A helix that ends in a short loop poses an awkward chemical problem for a binder. Small nonpolar patches sit beside charged side chains and exposed backbone groups, and any polar group that loses its water needs a new partner. The site here was of that kind, on an XRE family transcriptional regulator from Bacillota (possibly just one domain), and the binder was a nanobody. All structures and outcomes below came from computer prediction, and none was measured in a laboratory.

Target sequence: MKGTLETIRIAKGYSQSEMARKLEIPTSTYYVYETGKRKVPMDIAEKVSKILGEDINDIFLPATFTVSKTKTNHTA

Starting nanobody: EVQLVESGGGLVQAGGSLRLSCAASGSPVSTNTVGWYRQAPGKQRVVVASILPNGYKYYSNSVKGRFTISRDNAKNTVYLQMNSLKPEDTAVYYCWLMDSGDEVYWGQGTQVTVSS

This is the structural model for those sequences.
């Protein structure tokens, strides 16, 4: 599933408090991650991926915009 | 008070079909996310399908292509059409609703049993 962290969480029926509990962080900390007010550490992002059962890239939608370039690139 | 009443479960042979219904009261299905999870004895619940207010539908990989979620806003009801049923689909199926206040409600569940 592709979408925002919030959309994916809601689609899978997890409350914010349930996500925070599974991540072993305060609910307020989860909230600032989910709303984009704070960058998500990689270790938290990996745990979120496992909890939701989705690829990290599908949850944390694309970090780069390269659509203005047309060349095939091996750095992907 | 939000109440969810599931119906439509039963015993069916593998390859068969069932349609589950979730009648909601106390909150509209049109403005909340509503879905289904299932739980086999001794296992954790697994989300099966959901439908978001904007019409996005989620399906778990194990049911994608076989199950279809839909809603009827006038009846305040959500449906799960289950086709090509397999013995591993055997579980209690629960309807759930998530409101804007981070609350998740669910009903009493309906048993689905798929015999080989």

Residues are numbered sequentially along each chain, without an antibody numbering scheme. On the target, Arg9 to Lys12 ended one helix, Gly13 to Ser15 formed a loop, and Gln16 to Glu18 began the next helix.

The nanobody's Thr33, in CDR1, lay against the target's Ile10, and its framework Val47 against Lys12. In CDR2, Ser50, Leu52 and Tyr58 gathered around Ala11. In CDR3, Trp96 covered Ala11 to Gly13, Met98 touched Ile10, Gly13 and Tyr14, and Asp102 reached the second helix. This design was the first running best. Every replacement below was in the nanobody, and the partners it met were the target's.

The first step changed Ser50 to Thr, Leu52 to Ile and Asp102 to Asn, and the predicted effect was strongly negative. Ser50 had hydrogen-bonded to the backbone of Ala11, while Asp102 had formed a salt bridge with Arg9 and hydrogen bonds to the backbone of Gln16 and Ser17. The model could not place the variant reliably. Branching near Ala11 or the lost charge may have mattered.

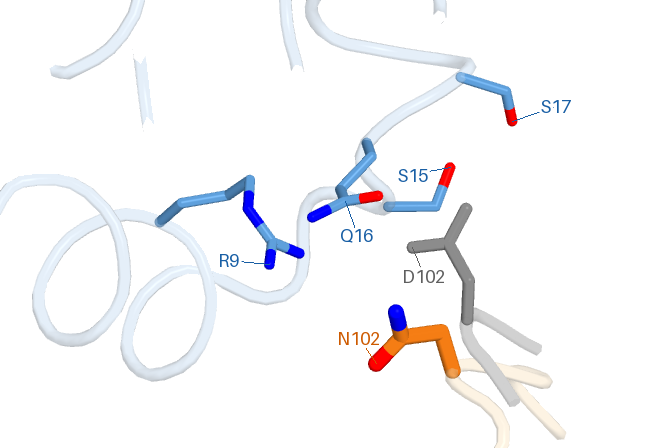
Asp102 to Asn on the earlier pose, near Arg9, Gln16 and Ser17, with the old side chain gray, the new one orange and target residues blue. These views use one predicted model apiece and draw its polar contacts as dashes; the text goes by what most predictions agree on, which may be fewer bonds.

Ser50 to Asp with Asp102 to Ser made binding much less likely, by the model. No dependable complex emerged. A carboxylate at position 50 would probably be hard to accommodate against Ala11, and serine at 102 could not keep the salt bridge.

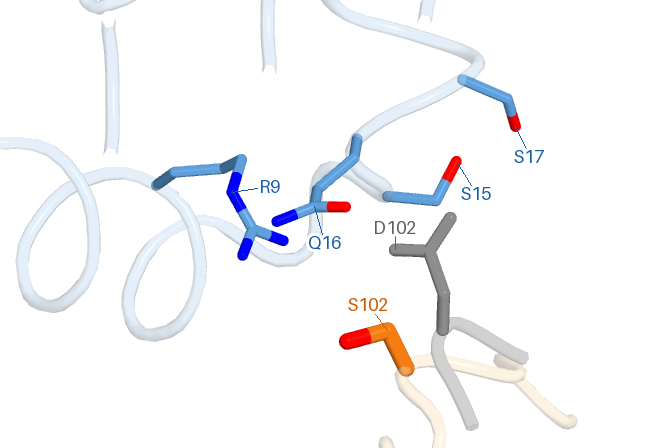
Asp102 to Ser on the earlier pose, near Arg9, Gln16 and Ser17.

Next came Leu52 to Val, Asp102 to Gly and Val104 to Ile, together predicted to be very damaging. The binding position became uncertain. Valine shortened the side chain facing Ala11, and glycine removed the group that had bonded to the second helix. Val104, in CDR3, had only grazed Gly13 and Ser15, so there was little to lose there.

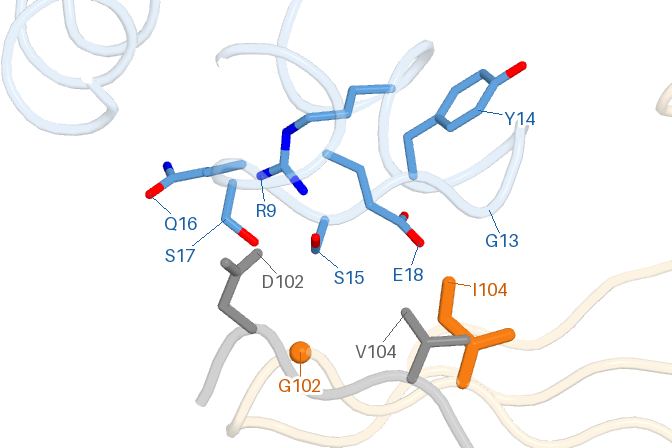
Asp102 to Gly and Val104 to Ile, with Arg9 and Gly13 to Glu18.

With Leu52 to Ile and Tyr58 to Ser, the nanobody was predicted to bind far more weakly. Tyr58 had spread across Met1, Ala11 and Lys12 and hydrogen-bonded to Lys12. Serine is too small to cover that surface, which may be why the model found no convincing arrangement.

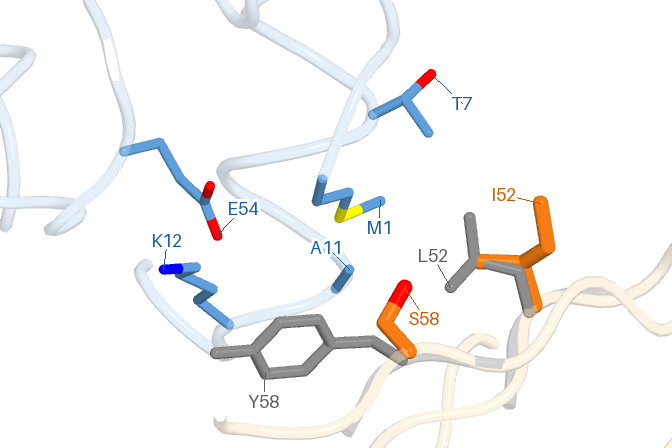
Tyr58 to Ser and Leu52 to Ile on the earlier pose, near Met1, Ala11 and Lys12.

Replacing Ser50 with Trp, Leu52 with Ser and Asp102 with Asn had a large negative predicted effect. No trustworthy complex was available to inspect. Plausibly, tryptophan crowded the space where serine had met Ala11, while the other replacements gave up nonpolar contact and charge.

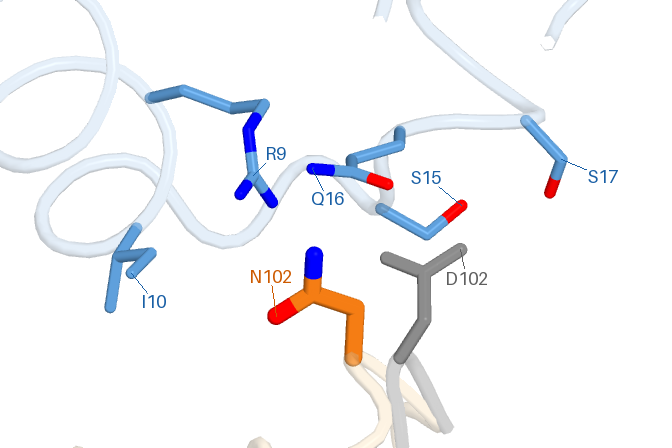
Asp102 to Asn on the earlier pose, with Arg9, Ile10 and Ser15 to Ser17.

Tyr58 to Lys and Asp102 to Gln were predicted to be severely damaging as a pair. The model again failed to settle on a pose. Lysine would have traded a flat ring for a positive charge beside the target's Lys12, and glutamine could not form a salt bridge with Arg9.

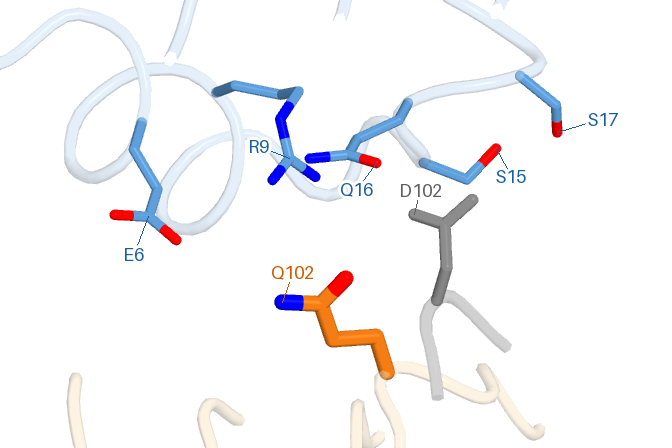
Asp102 to Gln on the earlier pose, near Arg9, Gln16 and Ser17.

The step combining Leu52 to Arg with Tyr58 to Phe left the nanobody far less likely to bind, by the model. Its placement was unresolved. Phenylalanine kept the ring but lacked the hydroxyl for bonding to Lys12, and arginine brought a long, charged group to a nonpolar contact with Ala11. Either could have contributed.

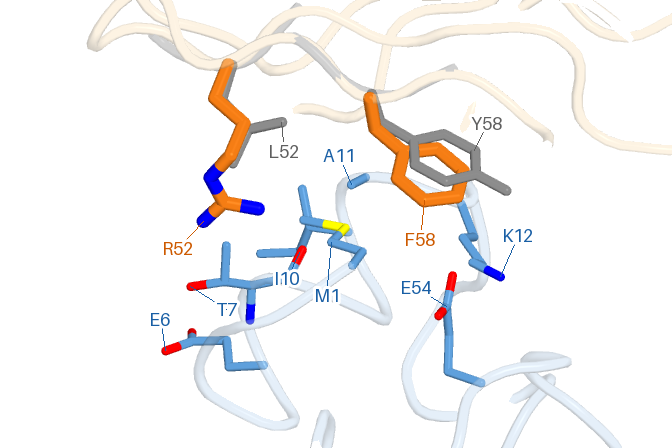
Tyr58 to Phe and Leu52 to Arg on the earlier pose, near Met1, Ala11 and Lys12.

Asp102 to Gln with Val104 to Lys was predicted to bind more tightly, and became the running best. Where valine had skimmed the loop, Lys104 hydrogen-bonded to the backbone of Gly13 and formed a salt bridge with Glu18. Gln102 gave up the links to Arg9 and Ser17, but stayed against Ser15 and bonded to both the backbone and side chain of Gln16. Lysine's reach and charge probably helped, although the replacements were not tested separately.

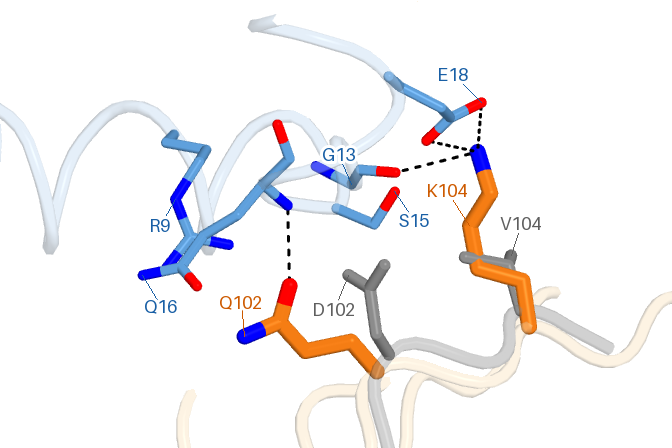
Asp102 to Gln and Val104 to Lys on the new pose, with Arg9, Gly13, Gln16 and Glu18.

From this design, Leu52 to Tyr and Gln102 to Asp had a sharply negative predicted effect. Leu52 had been touching both Ile10 and Ala11, and the variant could not be positioned with any certainty. Since aspartate had fitted at 102 before, suspicion fell on tyrosine, whose hydroxyl may have been unwelcome against that nonpolar patch.

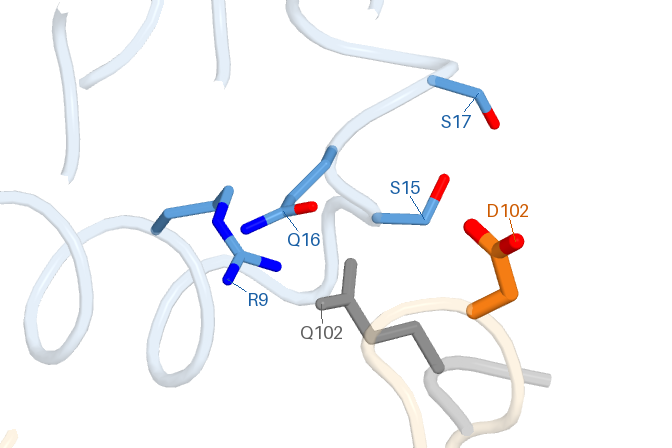
Gln102 to Asp, with Arg9 and Ser15 to Ser17.

Gln102 to Asp with Lys104 to Thr was predicted to bind more weakly. Asp102 recovered the Arg9 salt bridge and the Ser17 backbone bond. However, Thr104 merely brushed Ser15, abandoning Gly13 and Glu18, and Tyr58 lost its hydrogen bond to Lys12. The gains at 102 apparently did not cover these losses.

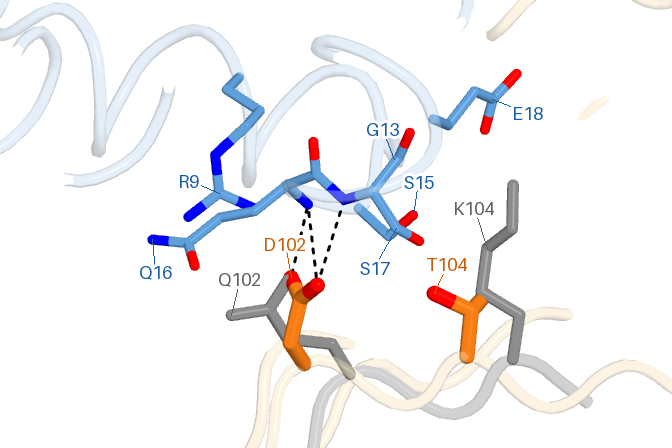
Gln102 to Asp and Lys104 to Thr, with Arg9, Gly13, Ser17 and Glu18.

For Trp96 to His and Lys104 to Tyr, the predicted effect was negative. Tryptophan had rested on Lys12 and Gly13, whereas the smaller histidine made no lasting contact, and Met98 slipped off Gly13 and Tyr14. Tyr104 did hydrogen-bond to Glu18 and the backbone of Gly13 and Ser15, but it carried no charge, and the loop had lost much of its cover.

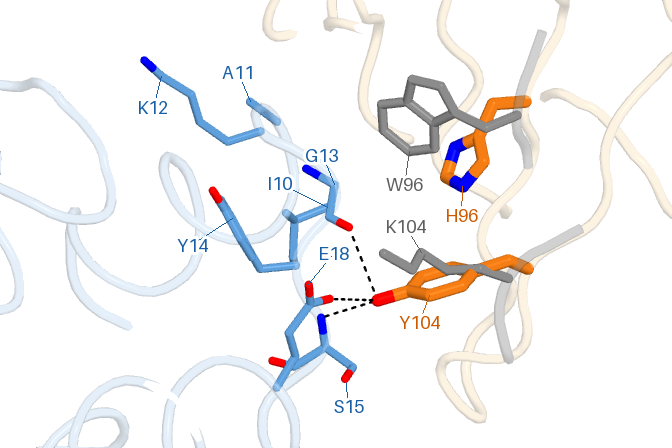
Lys104 to Tyr and Trp96 to His, with Lys12, Gly13, Ser15 and Glu18.

Pro28 to Thr, Lys57 to Ile and Lys104 to Val made binding less likely, by the model. Neither position 28, in CDR1, nor position 57, in CDR2, held steady contact before or after. Val104 only just reached Gly13, so losing lysine's hydrogen bond and salt bridge was the simplest explanation.

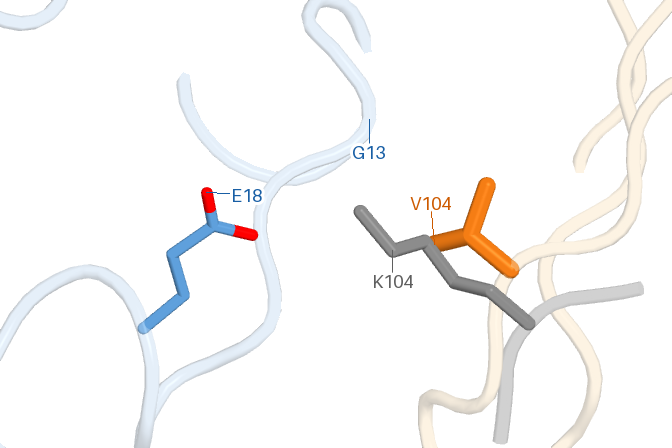
Lys104 to Val, with Gly13 and Glu18.

Leu52 to Phe, Tyr56 to Phe and Met98 to Leu were together predicted to be advantageous, and the variant took over as the running best. Phe52 extended leucine's contact with Ile10 and Ala11 to Thr7, while position 56, in CDR2, shifted from Thr7 to Met1. Leu98 kept Ile10 and exchanged Gly13 and Tyr14 for Ser15. Elsewhere, the nanobody's Tyr37 and Tyr58 lost hydrogen bonds to Lys12, and Gln102 loosened from Ser15. A better nonpolar fit may have outweighed those losses, but no single replacement could be credited.

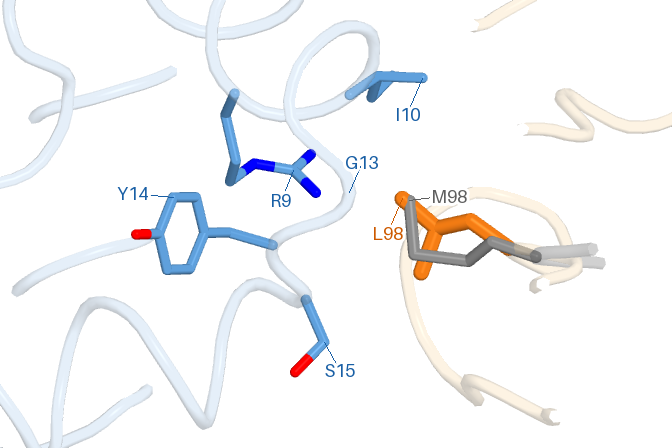
Met98 to Leu, with Ile10, Gly13, Tyr14 and Ser15.

Changing Trp96 to Met and Leu98 to Val was predicted to be highly damaging. Tryptophan had spanned Ala11 to Gly13, and leucine had bridged Ile10 and Ser15. Shrinking both probably left the turn poorly covered, and the model offered no reliable complex.

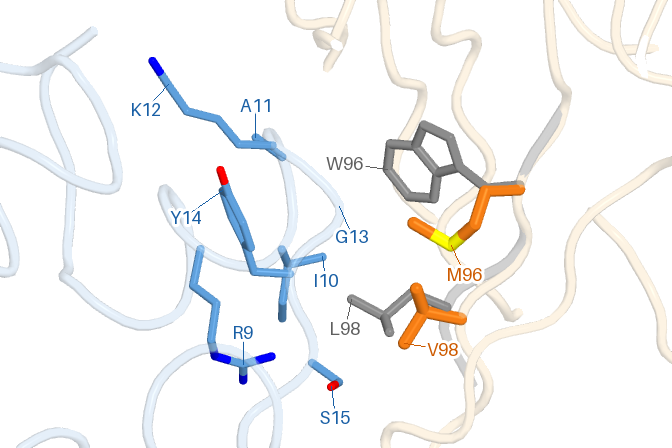
Trp96 to Met and Leu98 to Val on the earlier pose, with Ile10 to Ser15.

After Trp96 to Phe and Gln102 to Lys, predicted binding was much weaker. The pose was too uncertain to read. Gln102 had retained only a light touch on Ser15, but lysine would have put positive charge near Arg9, and phenylalanine offered the turn a smaller face than tryptophan.

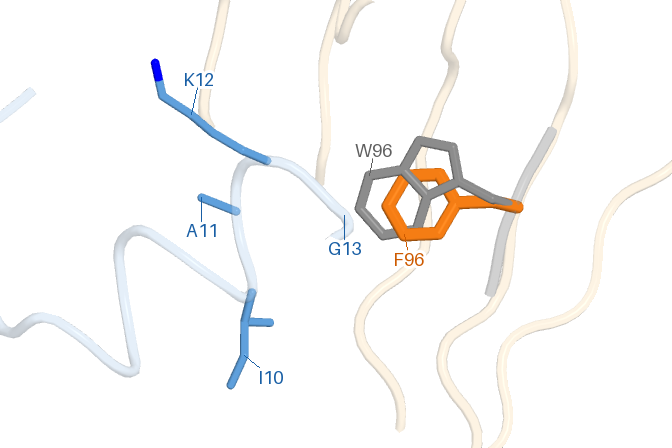
Trp96 to Phe on the earlier pose, with Ile10 to Gly13.

Leu98 to Met with Lys104 to Gly had a strongly negative predicted effect. Methionine added Gly13 and Tyr14 to leucine's contacts, and Tyr58 regained its bond to Lys12. Glycine, however, lost the links to Gly13 and Glu18. As methionine had served in earlier designs, the missing lysine, perhaps with added loop flexibility, was the likelier cause.

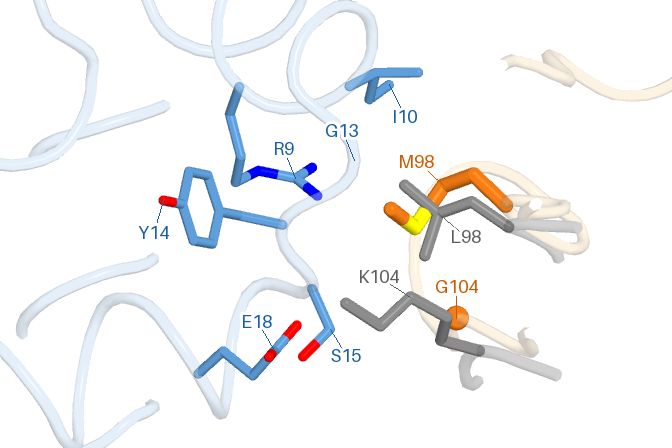
Leu98 to Met and Lys104 to Gly, with Ile10, Gly13, Tyr14 and Glu18.

Asn54 to Asp with Gln102 to Asp was predicted to bind more tightly, and became the running best. In place of glutamine's faint contact, Asp102 sat against Ser15 and Gln16 and hydrogen-bonded to the backbone of Gln16 and Ser17 and to the Ser17 side chain. A carboxylate suits the start of a helix, where backbone NH groups lack partners. Position 54, in CDR2, made no steady contact in either form, so its share was unclear.

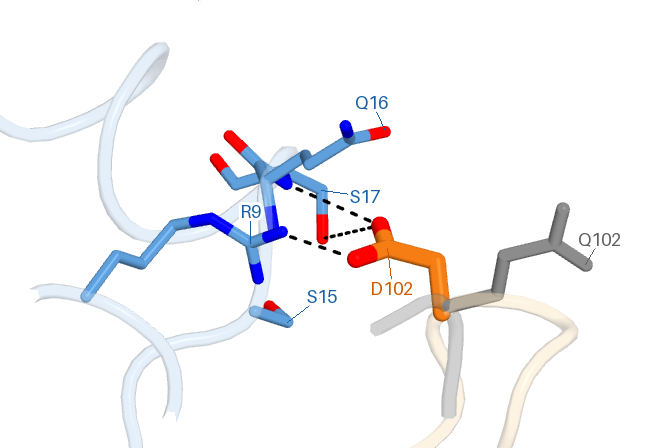
Gln102 to Asp, with Arg9 and Ser15 to Ser17.

That design was the best overall, predicted to bind far more tightly than the start, although the model was only moderately confident of its interface. It carried Phe52, Asp54, Phe56, Leu98 and Lys104, with Asp102 restored.

Final nanobody: EVQLVESGGGLVQAGGSLRLSCAASGSPVSTNTVGWYRQAPGKQRVVVASIFPDGFKYYSNSVKGRFTISRDNAKNTVYLQMNSLKPEDTAVYYCWLLDSGDEKYWGQGTQVTVSS

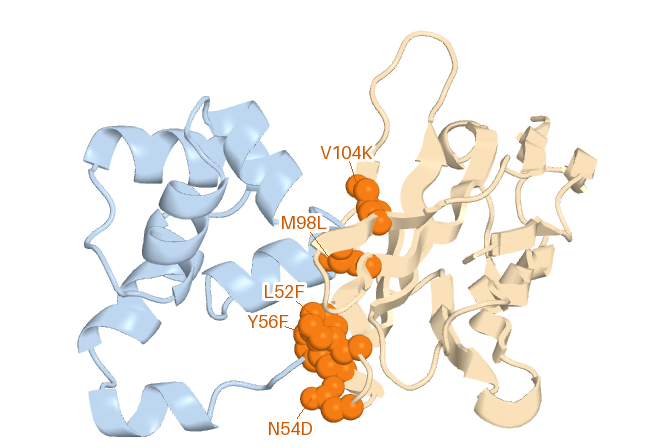
The whole final complex, with the target pale blue, the nanobody pale orange and side chains that differ from the start as orange spheres.

For this target, the predictions favored nonpolar cover over the first helix and the turn, with polar partners toward the second helix. The nanobody's Phe52, Phe56, Tyr58 and Leu98 supplied that cover around the target's Met1, Thr7, Ile10 and Ala11, supported by Thr33 and Val47. Position 50 seemed to need a small hydrogen-bonding side chain for the Ala11 backbone, and position 96 a broad ring over Lys12 and Gly13.

On the polar side, the predictions favored a long, positive side chain at 104 to reach the target's Gly13 and Glu18, the latter also paired with the nanobody's framework Arg45 in the final design. Position 102 suited a hydrogen-bond acceptor facing Gln16 and Ser17, preferably aspartate in the final setting, where no salt bridge to Arg9 was needed.

The changes to avoid were replacing Ser50, Tyr58 or Trp96, putting polar or β-branched side chains at 52, and giving up Lys104. Each was tried only alongside other replacements, so these warnings remained inferences from the predictions.